Changing a minibinder against bacterial enoyl-(acyl carrier protein) reductase

The binder covered a largely hydrophobic surface of bacterial enoyl-(acyl carrier protein) reductase, a fatty acid synthesis enzyme. One strand of the 86-residue minibinder paired with an exposed target strand, while its helix lay against a neighbouring loop and helix. All structures and outcomes here were computed, and none was tested experimentally.

Target sequence: MGQASYSSSKAGVVGLTLPLARELARHGIRVMTIAPGVFATPMMESIPEKAREQLEAGVPYPKRLGAPNEFAKLVTHIIDNAYLNGEVIRLDGAIRMV

Starting binder: QDWELEDDGGGRIVILIVLFPHEGHPDVAVVTIVAIRIDDDGITITPMRVIRLRREDEEEREAERRAEAQALFFFSEVKKEYKARR

Computed backbone of the complex, before any changes:
């Protein structure tokens, strides 16, 4: 019941990216969305090792959690590459979140 | 006279929307929205909104605080990476 509501809300946020980018373009403002997968954060370091191994095995490539600087690299590239606008980028190693 | 976010240079402001998954629960998302202002001295990242896509009550407030801390951690990495490139 509530899971369908969450899925619809996530899709709604993704779907707003391009219209919002088009709306704000006349102000010189770009709009970008990132959907990260599972990353090696301090919070993730506190989970049991078996749980971490299962998460990593679920990442088709590179079979590990993302590194925080990989997120930072993408954001930096978005900043530096102005032709990226109104797009949604998954940064998740092709993990299946269903 | 107009809006402070509007810049004569164009493309100097990026609104970044991040759909963070909740700590090992891929069915739960936290939407973080920030404004990134780019100037000659570096970048300024201003939080605009944090939205939790959940249906629960009290545990939601604690999860929200943790999600905000996680977002701050990730954006501190962005500032470090941006400086390292310059």
């Amino acid at each position: 019941m509530g899971q369908a509501s969450y899925s619809s809300s996530k899709a709604g946020v993704v779907g707003l990216t391009l219209p919002l980018a088009r709306e704000l373009a006349r102000h010189g403002i770009r709009v970008m969305t990132i959907a990260p997968g599972v990353f090696a954060t301090p919070m993730m370091e506190s989970i049991p090792e078996k749980a971490r191994e299962q998460l990593e095995a679920g990442v088709p490539y590179p079979k590990r959690l993302g590194a925080p600087n990989e997120f930072a690299k993408l954001v930096t590239h978005i900043i530096d590459n102005a032709y990226l606008n109104g797009e949604v980028i998954r940064l998740d190693g092709a993990i299946r979140m269903v | 006279q107009d809006w402070e976010l509007e810049d004569d240079g164009g493309g100097r402001i990026v609104i970044l929307i991040v759909l963070f998954p909740h700590e090992g629960h891929p069915d739960v998302a936290v939407v973080t929205i920030v404004a990134i202002r780019i100037d000659d001295d570096g970048i300024t990242i201003t939080p605009m909104r944090v939205i939790r896509l959940r249906r629960e009550d009290e545990e939601e407030r604690e999860a929200e605080r943790r999600a905000e801390a996680q977002a701050l951690f990730f954006f501190s990495e962005v500032k470090k990476e941006y400086k390292a490139r310059r």

Each step altered the template, meaning the best binder so far, and was judged against it. Changes were carried forward only where stated.

The first step changed Leu16 to Lys and Gln70 to Met. Leu16, on the pairing strand, had packed against target Met32, Ile34 and Val75; Gln70, on the helix, had no steady contact. Predicted binding was much weaker. The binder shifted, Lys16 hydrogen-bonded to the backbone of target Val13, and Met70 grazed target Met43. A charge probably suited the greasy site around position 16 poorly.

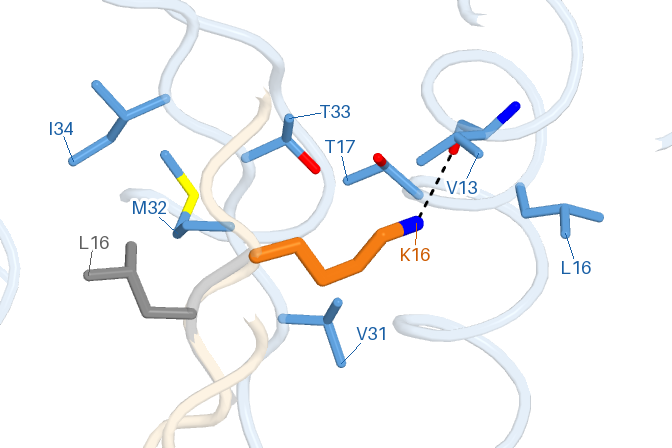
Leu16 to Lys near target Val13, Met32, Thr33 and Ile34, with the old side chain gray, the new one orange and target residues blue. In every panel, a dashed line is a polar contact in that particular model; the discussion ignores those that don't recur across predictions.

Next came three loop changes: Glu6 to Asn, Asp7 to Leu and Arg55 to Lys. Glu6 had hydrogen-bonded to target His27, which Asp7 brushed, and Arg55 had touched target Gly2. Predicted binding was essentially unchanged. Leu7 reached target Ile29 while the other two lost contact, suggesting that these peripheral interactions mattered little.

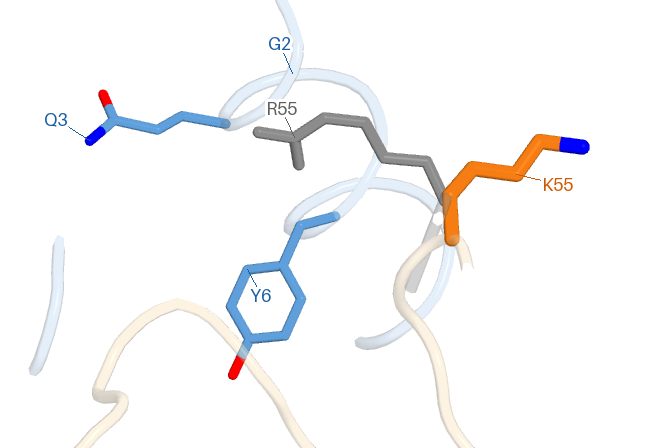
Arg55 to Lys near target Gly2, Gln3 and Tyr6.

Leu53 to Tyr was combined with Phe74 to Leu. Leu53, in a loop, had packed on target Tyr6, Ser9 and Lys10, and Phe74, in the helix, on target Phe39, Thr41 and Phe71. The pair was predicted to be beneficial and became the template. Tyr53 made no steady contact, whereas Leu74 kept the old partners and added target Pro68. Leucine may have fitted this hollow more comfortably, though neither change was tested alone.

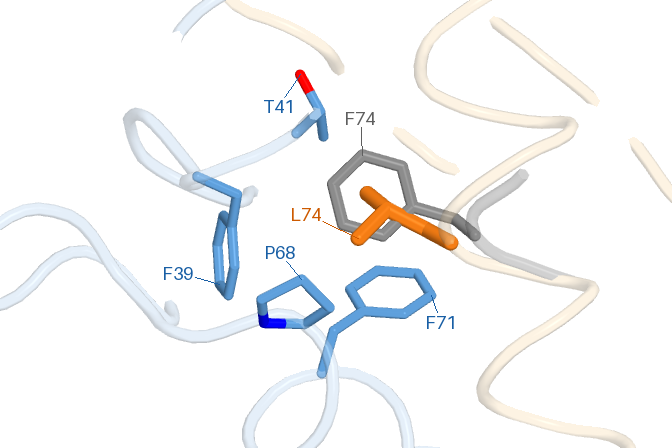
Phe74 to Leu among target Phe39, Thr41, Pro68 and Phe71.

The following step made Ile15 to Val, Ala29 to Leu and Glu81 to Lys. Ile15 had packed on target Ile29 and Val31, Ala29 had lain along target Ser8 and Lys10, and Glu81 had touched target Ala72. Predicted binding fell sharply. Val15 no longer reached target Ile29, Leu29 lost the backbone bond to target Ser8, and Lys81 hydrogen-bonded to target Asn69. The binder moved and gave up packing on target Ile79, which may have outweighed its new contacts.

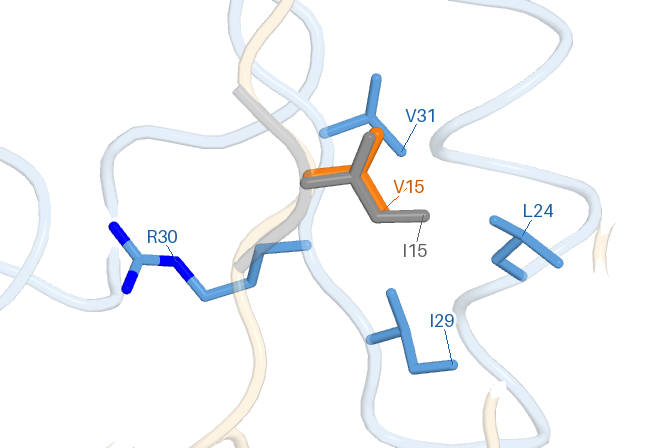
Ile15 to Val near target Leu24, Ile29 and Val31.

On the helix, Arg66 to Glu accompanied Val78 to Ala. Arg66 had rested on target Met43, and Val78 on target Phe71, Ala72 and Val75. Predicted binding was reduced. Glu66 still touched the methionine, but Ala78 fell short of Phe71, so thinner hydrophobic packing was a plausible cause.

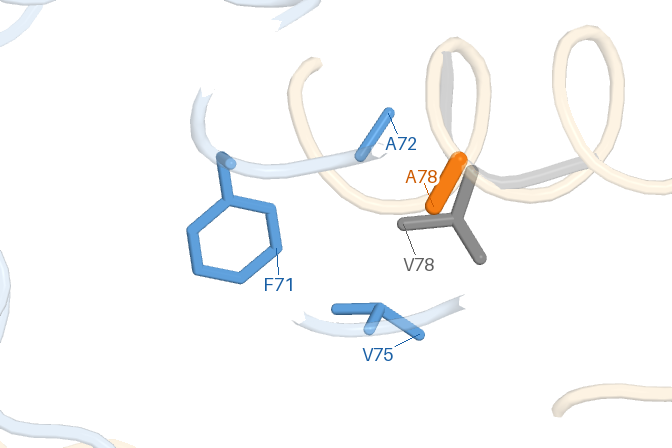
Val78 to Ala facing target Phe71, Ala72 and Val75.

Thr32 to Asn and Ile36 to Ala altered the binder's second strand, where Thr32 had hydrogen-bonded to target Ser5 and Ile36 had packed on target Ile79. Together they were predicted to be deleterious. Asn32 lost the bond, and although Ala36 kept its partner, binder Leu16 lost its hydrophobic contacts. The smaller side chain may have left the neighbouring strand less supported.

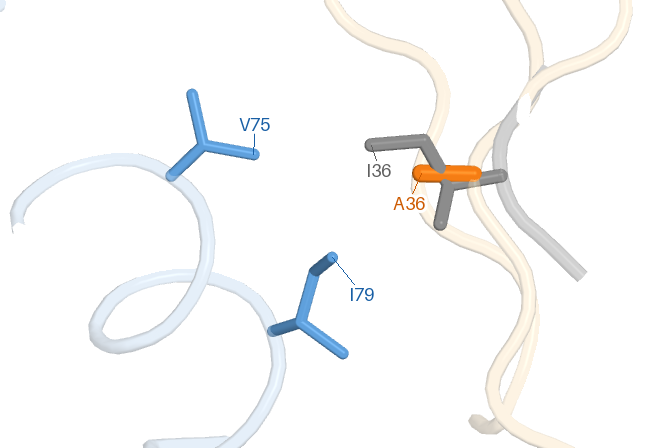
Ile36 to Ala near target Val75 and Ile79.

Another step introduced Ile17 to Phe, Phe73 to Met and Arg86 to Asn. Ile17 had packed on target Thr33, Phe73 on target Thr41, Pro42 and Pro68, and Arg86 had formed a salt bridge with target Asp80. The combination was predicted to be neutral. Phe17 added target Val13, Leu20 and Val31, Met73 kept only Pro42, and the salt bridge vanished. Gains and losses possibly cancelled.

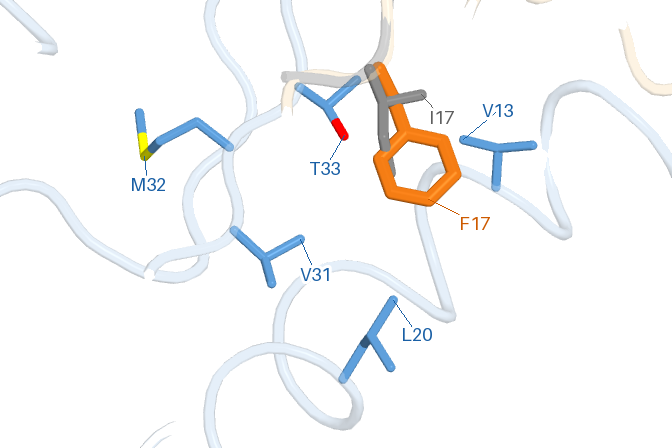
Ile17 to Phe among target Val13, Leu20, Val31 and Thr33.

Val18 to Phe, Thr32 to Val and Phe73 to Trp followed. Val18 had touched target Pro36 and Phe71, Thr32 target Ser5, and Phe73 target Thr41, Pro42 and Pro68. Predicted binding was weaker. Trp73 kept the same partners, while Phe18 swung toward target Ile34 and Val75, perhaps crowding binder Leu16 off the latter. Val32, like Asn32 before it, lacked the hydrogen bond, another possible cost.

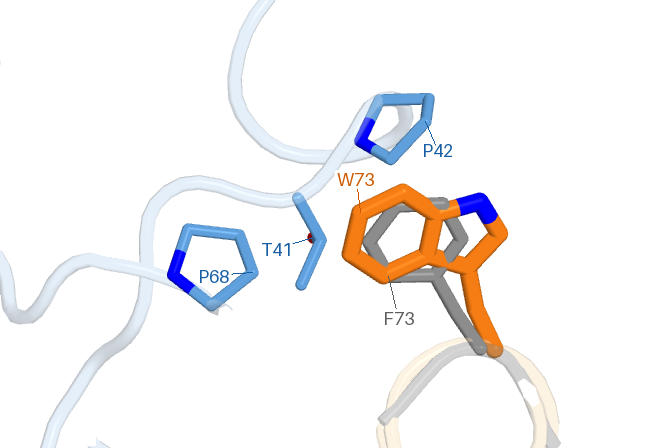
Phe73 to Trp against target Thr41, Pro42 and Pro68.

Leu19 to Glu was paired with Val31 to Leu. Leu19 had packed on target Val13, Thr33 and Ala35, and Val31 had made packing and backbone contacts with target Tyr6. The result was reduced predicted binding. Glu19 formed a salt bridge with target Lys10, but the binder shifted and Leu31 left Tyr6 for target Val13. Disturbed pairing along the second strand may have been responsible.

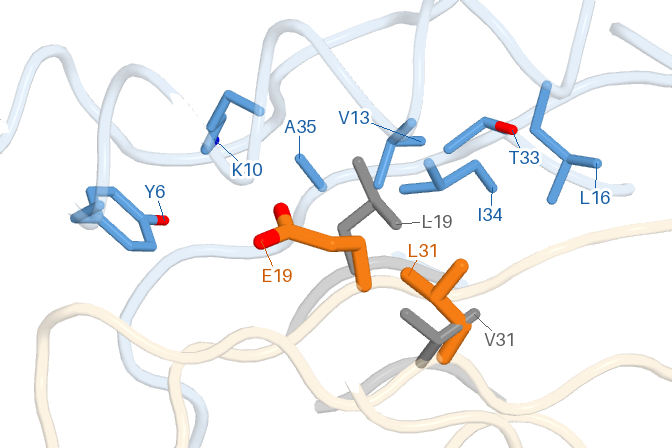
Leu19 to Glu and Val31 to Leu near target Tyr6, Lys10, Val13 and Ala35.

Leu19 to Glu then appeared with Leu16 to Ile and Arg55 to Lys. Leu19 had touched target Val13, Thr33 and Ala35, and Leu16 target Met32, Ile34 and Val75; Arg55 had no steady partner. Predicted binding was stronger, and this design became the template. Ile16 packed on target Ile34 and Ile78, Glu19 lay on target Val13 and Ala35 without a salt bridge, and Lys55 stayed free. Binder Ile17 also gained target Leu16 and Val31. Isoleucine, hydrophobic and well suited to strands, may have seated this segment better, though the credit could not be divided.

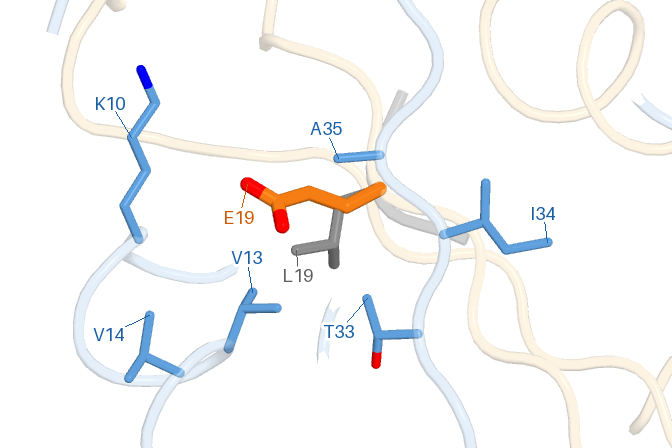
Leu19 to Glu near target Lys10, Val13, Thr33 and Ala35.

The next changes were Gln1 to His, Pro21 to Glu and Tyr82 to Phe. Gln1 had grazed target Tyr6, Pro21 ended the pairing strand without steady contact, and Tyr82 had packed on target Ile79. Predicted binding was greatly reduced. His1 touched nothing, Phe82 kept its partner, and Glu21 formed a salt bridge with target Arg90. The binder shifted, and its Pro26 and Asp27 lost backbone bonds to target Lys10, suggesting that the rigid proline had shaped this loop.

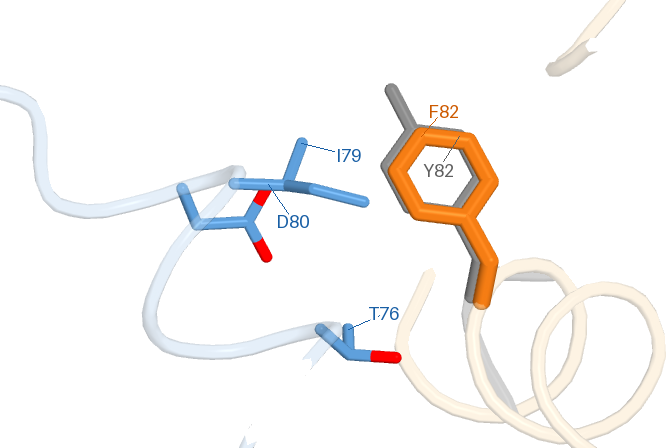
Tyr82 to Phe near target Thr76, Ile79 and Asp80.

Pro21 to Glu and Tyr82 to Phe recurred with Asp7 to Leu; of the old residues, only Tyr82 had a steady partner, target Ile79. This set was predicted to be strongly deleterious. Leu7 stayed free, Phe82 kept Ile79, and Glu21 paired with target Lys10. Binder Val31 lost its backbone bond to target Tyr6, so a salt bridge again apparently failed to offset lost backbone bonding.

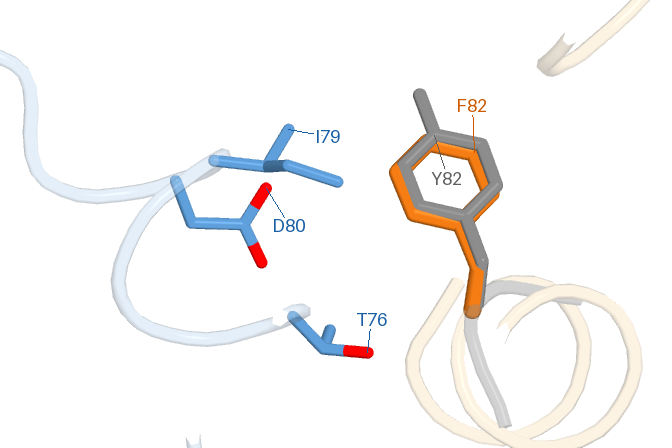
Tyr82 to Phe beside target Thr76, Ile79 and Asp80.

Ile33 to Arg, Glu68 to Met and Leu74 to Met came together. Ile33 had paired with the backbone of target Ala4, Glu68 had hydrogen-bonded to target Ala4 and Ser5, and Leu74 had filled its hollow. Predicted binding weakened. Arg33 and Met68 lost those bonds, and Met74 lost target Thr41 and Pro68. Any of these losses could have contributed.

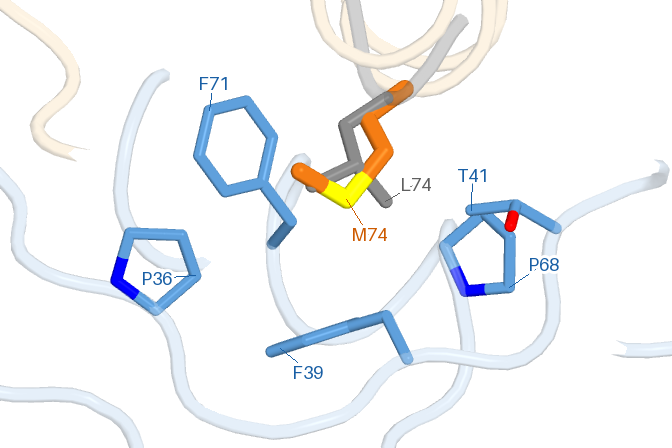
Leu74 to Met among target Pro36, Phe39, Thr41, Pro68 and Phe71.

Ile17 to Val was tried with Glu64 to Ile. Ile17 had packed on target Leu16, Val31 and Thr33, while Glu64 had packed on target Tyr6 and hydrogen-bonded to target Ser7. Predicted binding was far weaker. In the shifted complex, Val17 packed only on Thr33 and Ile64 made no steady contact. Position 17 probably needed more reach, and isoleucine could not replace glutamate's hydrogen bonds.

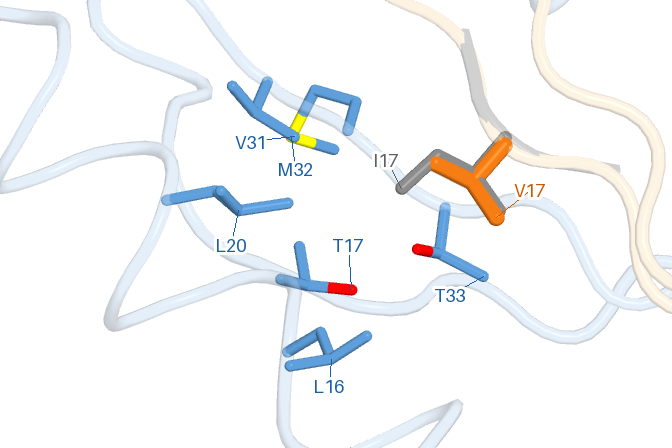
Ile17 to Val near target Leu16, Val31 and Thr33.

A further step made Ile15 to Phe and Phe75 to Ile. Ile15 had packed on target Ile29 and Val31, and Phe75 on target Phe71 and Val75. Predicted binding stayed about the same. The binder shifted, Ile75 kept only Phe71, and Phe15 lost its backbone bonds but packed on target Met32, Ile34, Val75 and Ile78. The ring seemingly compensated by taking over the site binder Ile16 had occupied.

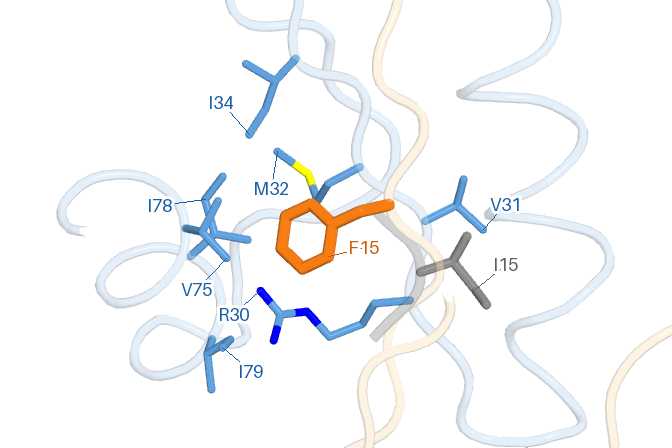
Ile15 to Phe near target Met32, Ile34, Val75 and Ile78.

Asp8 to Ser, Gln70 to Ile and Val78 to Ala were combined next. Asp8 had been free, Gln70 had hydrogen-bonded to target Thr41 and touched target Met43, and Val78 had packed on target Ala72 and Val75. A large drop in predicted binding followed. Ser8 remained free, Ile70 kept only Met43, and Ala78 retained its partners with less bulk. The missing hydrogen bond and looser packing were both plausible causes.

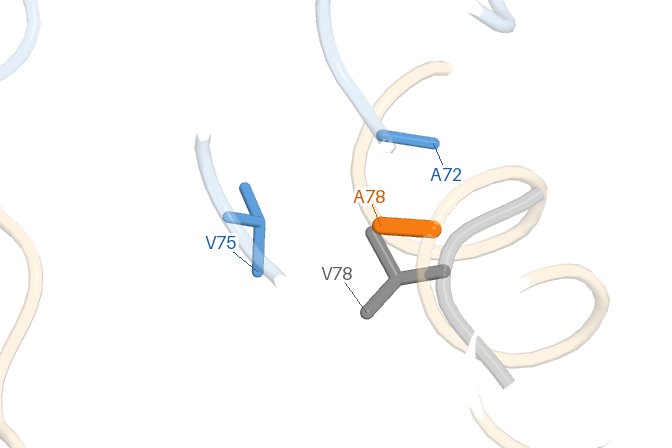
Val78 to Ala against target Ala72 and Val75.

Pro21 to Glu was then joined by Arg66 to Glu. Pro21 had no steady partner, and Arg66 had rested on target Met43. Predicted binding was much reduced. Glu66 kept that contact and Glu21 grazed target Arg90, but the binder shifted and its loop again released target Lys10, consistent with a structural role for the proline.

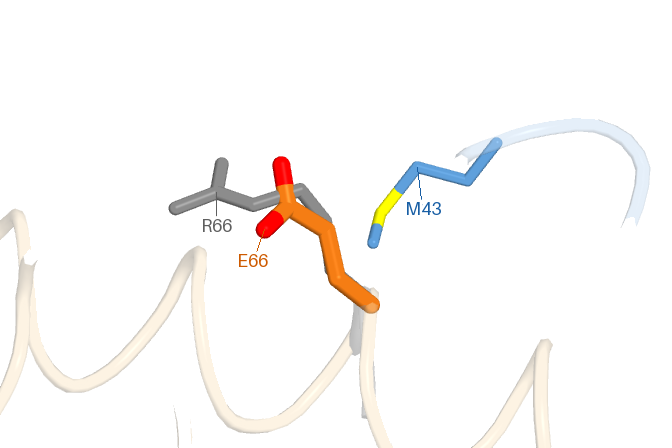
Arg66 to Glu beside target Met43.

Pro21 to Glu with Glu23 to Pro replaced two residues lacking steady contacts. The pair was predicted to be highly deleterious. Glu21 bridged to target Arg90 and Pro23 brushed target Met97, while the shifted binder lost backbone bonds to target Ser8 and Lys10. A proline further along apparently could not substitute for the original.

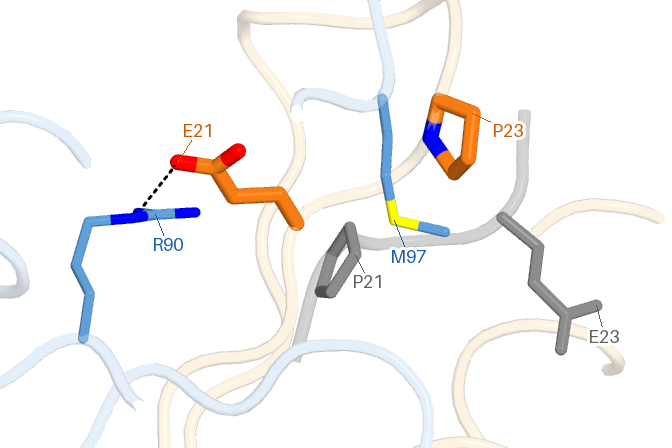
Pro21 to Glu and Glu23 to Pro near target Arg90 and Met97.

Pro21 to Glu and Glu23 to Pro were also combined with His22 to Phe. Of the old residues, only His22 had touched the target, lightly, at Ser7. Predicted binding was weaker. The binder shifted, Glu21 bridged to target Arg90, Phe22 grazed target Met97, and Pro23 packed on target Leu55 and Met97. This extra packing may have softened the loss.

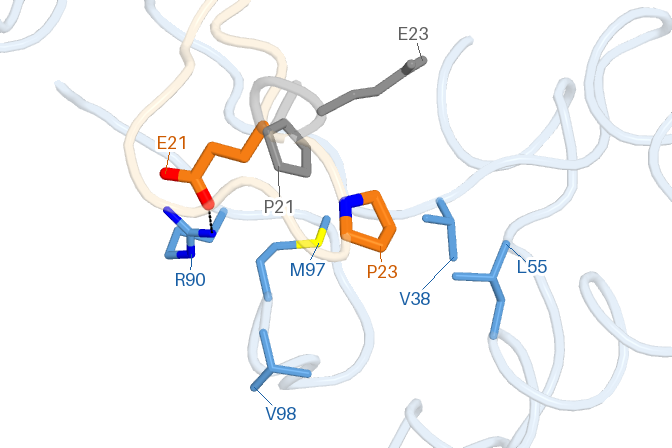
Glu23 to Pro and Pro21 to Glu near target Leu55, Arg90 and Met97, with the old binder laid onto the new pose.

The best design carried Leu16 to Ile, Leu19 to Glu, Leu53 to Tyr, Arg55 to Lys and Phe74 to Leu. Its predicted binding was much stronger than the starting binder's, and its interface was modelled with confidence.

Final binder: QDWELEDDGGGRIVIIIVEFPHEGHPDVAVVTIVAIRIDDDGITITPMRVIRYRKEDEEEREAERRAEAQALFLFSEVKKEYKARR

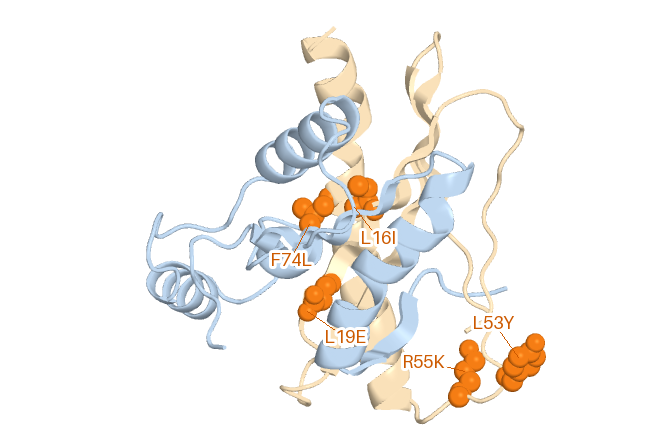
The whole final complex, with the target pale blue, the binder pale orange and side chains that differ from the start as orange spheres.

The predictions favored a binder strand paired with target Arg30 to Ile34, with hydrophobic side chains larger than valine at binder positions 15 and 17 and isoleucine at 16. On the binder helix they favored Leu74 against target Phe39 and Phe71, Val78 against target Val75, and hydrogen-bonding Glu64, Glu68 and Gln70 facing target Ser7, Ser5 and Thr41. They also favored keeping binder Pro21 and the backbone bonds along target Ala4 to Lys10. Since changes always came in groups, these preferences remain inferences. The predictions argued against a charge at binder position 16, alanine at 36 or 78, and salt bridges gained at the expense of backbone pairing.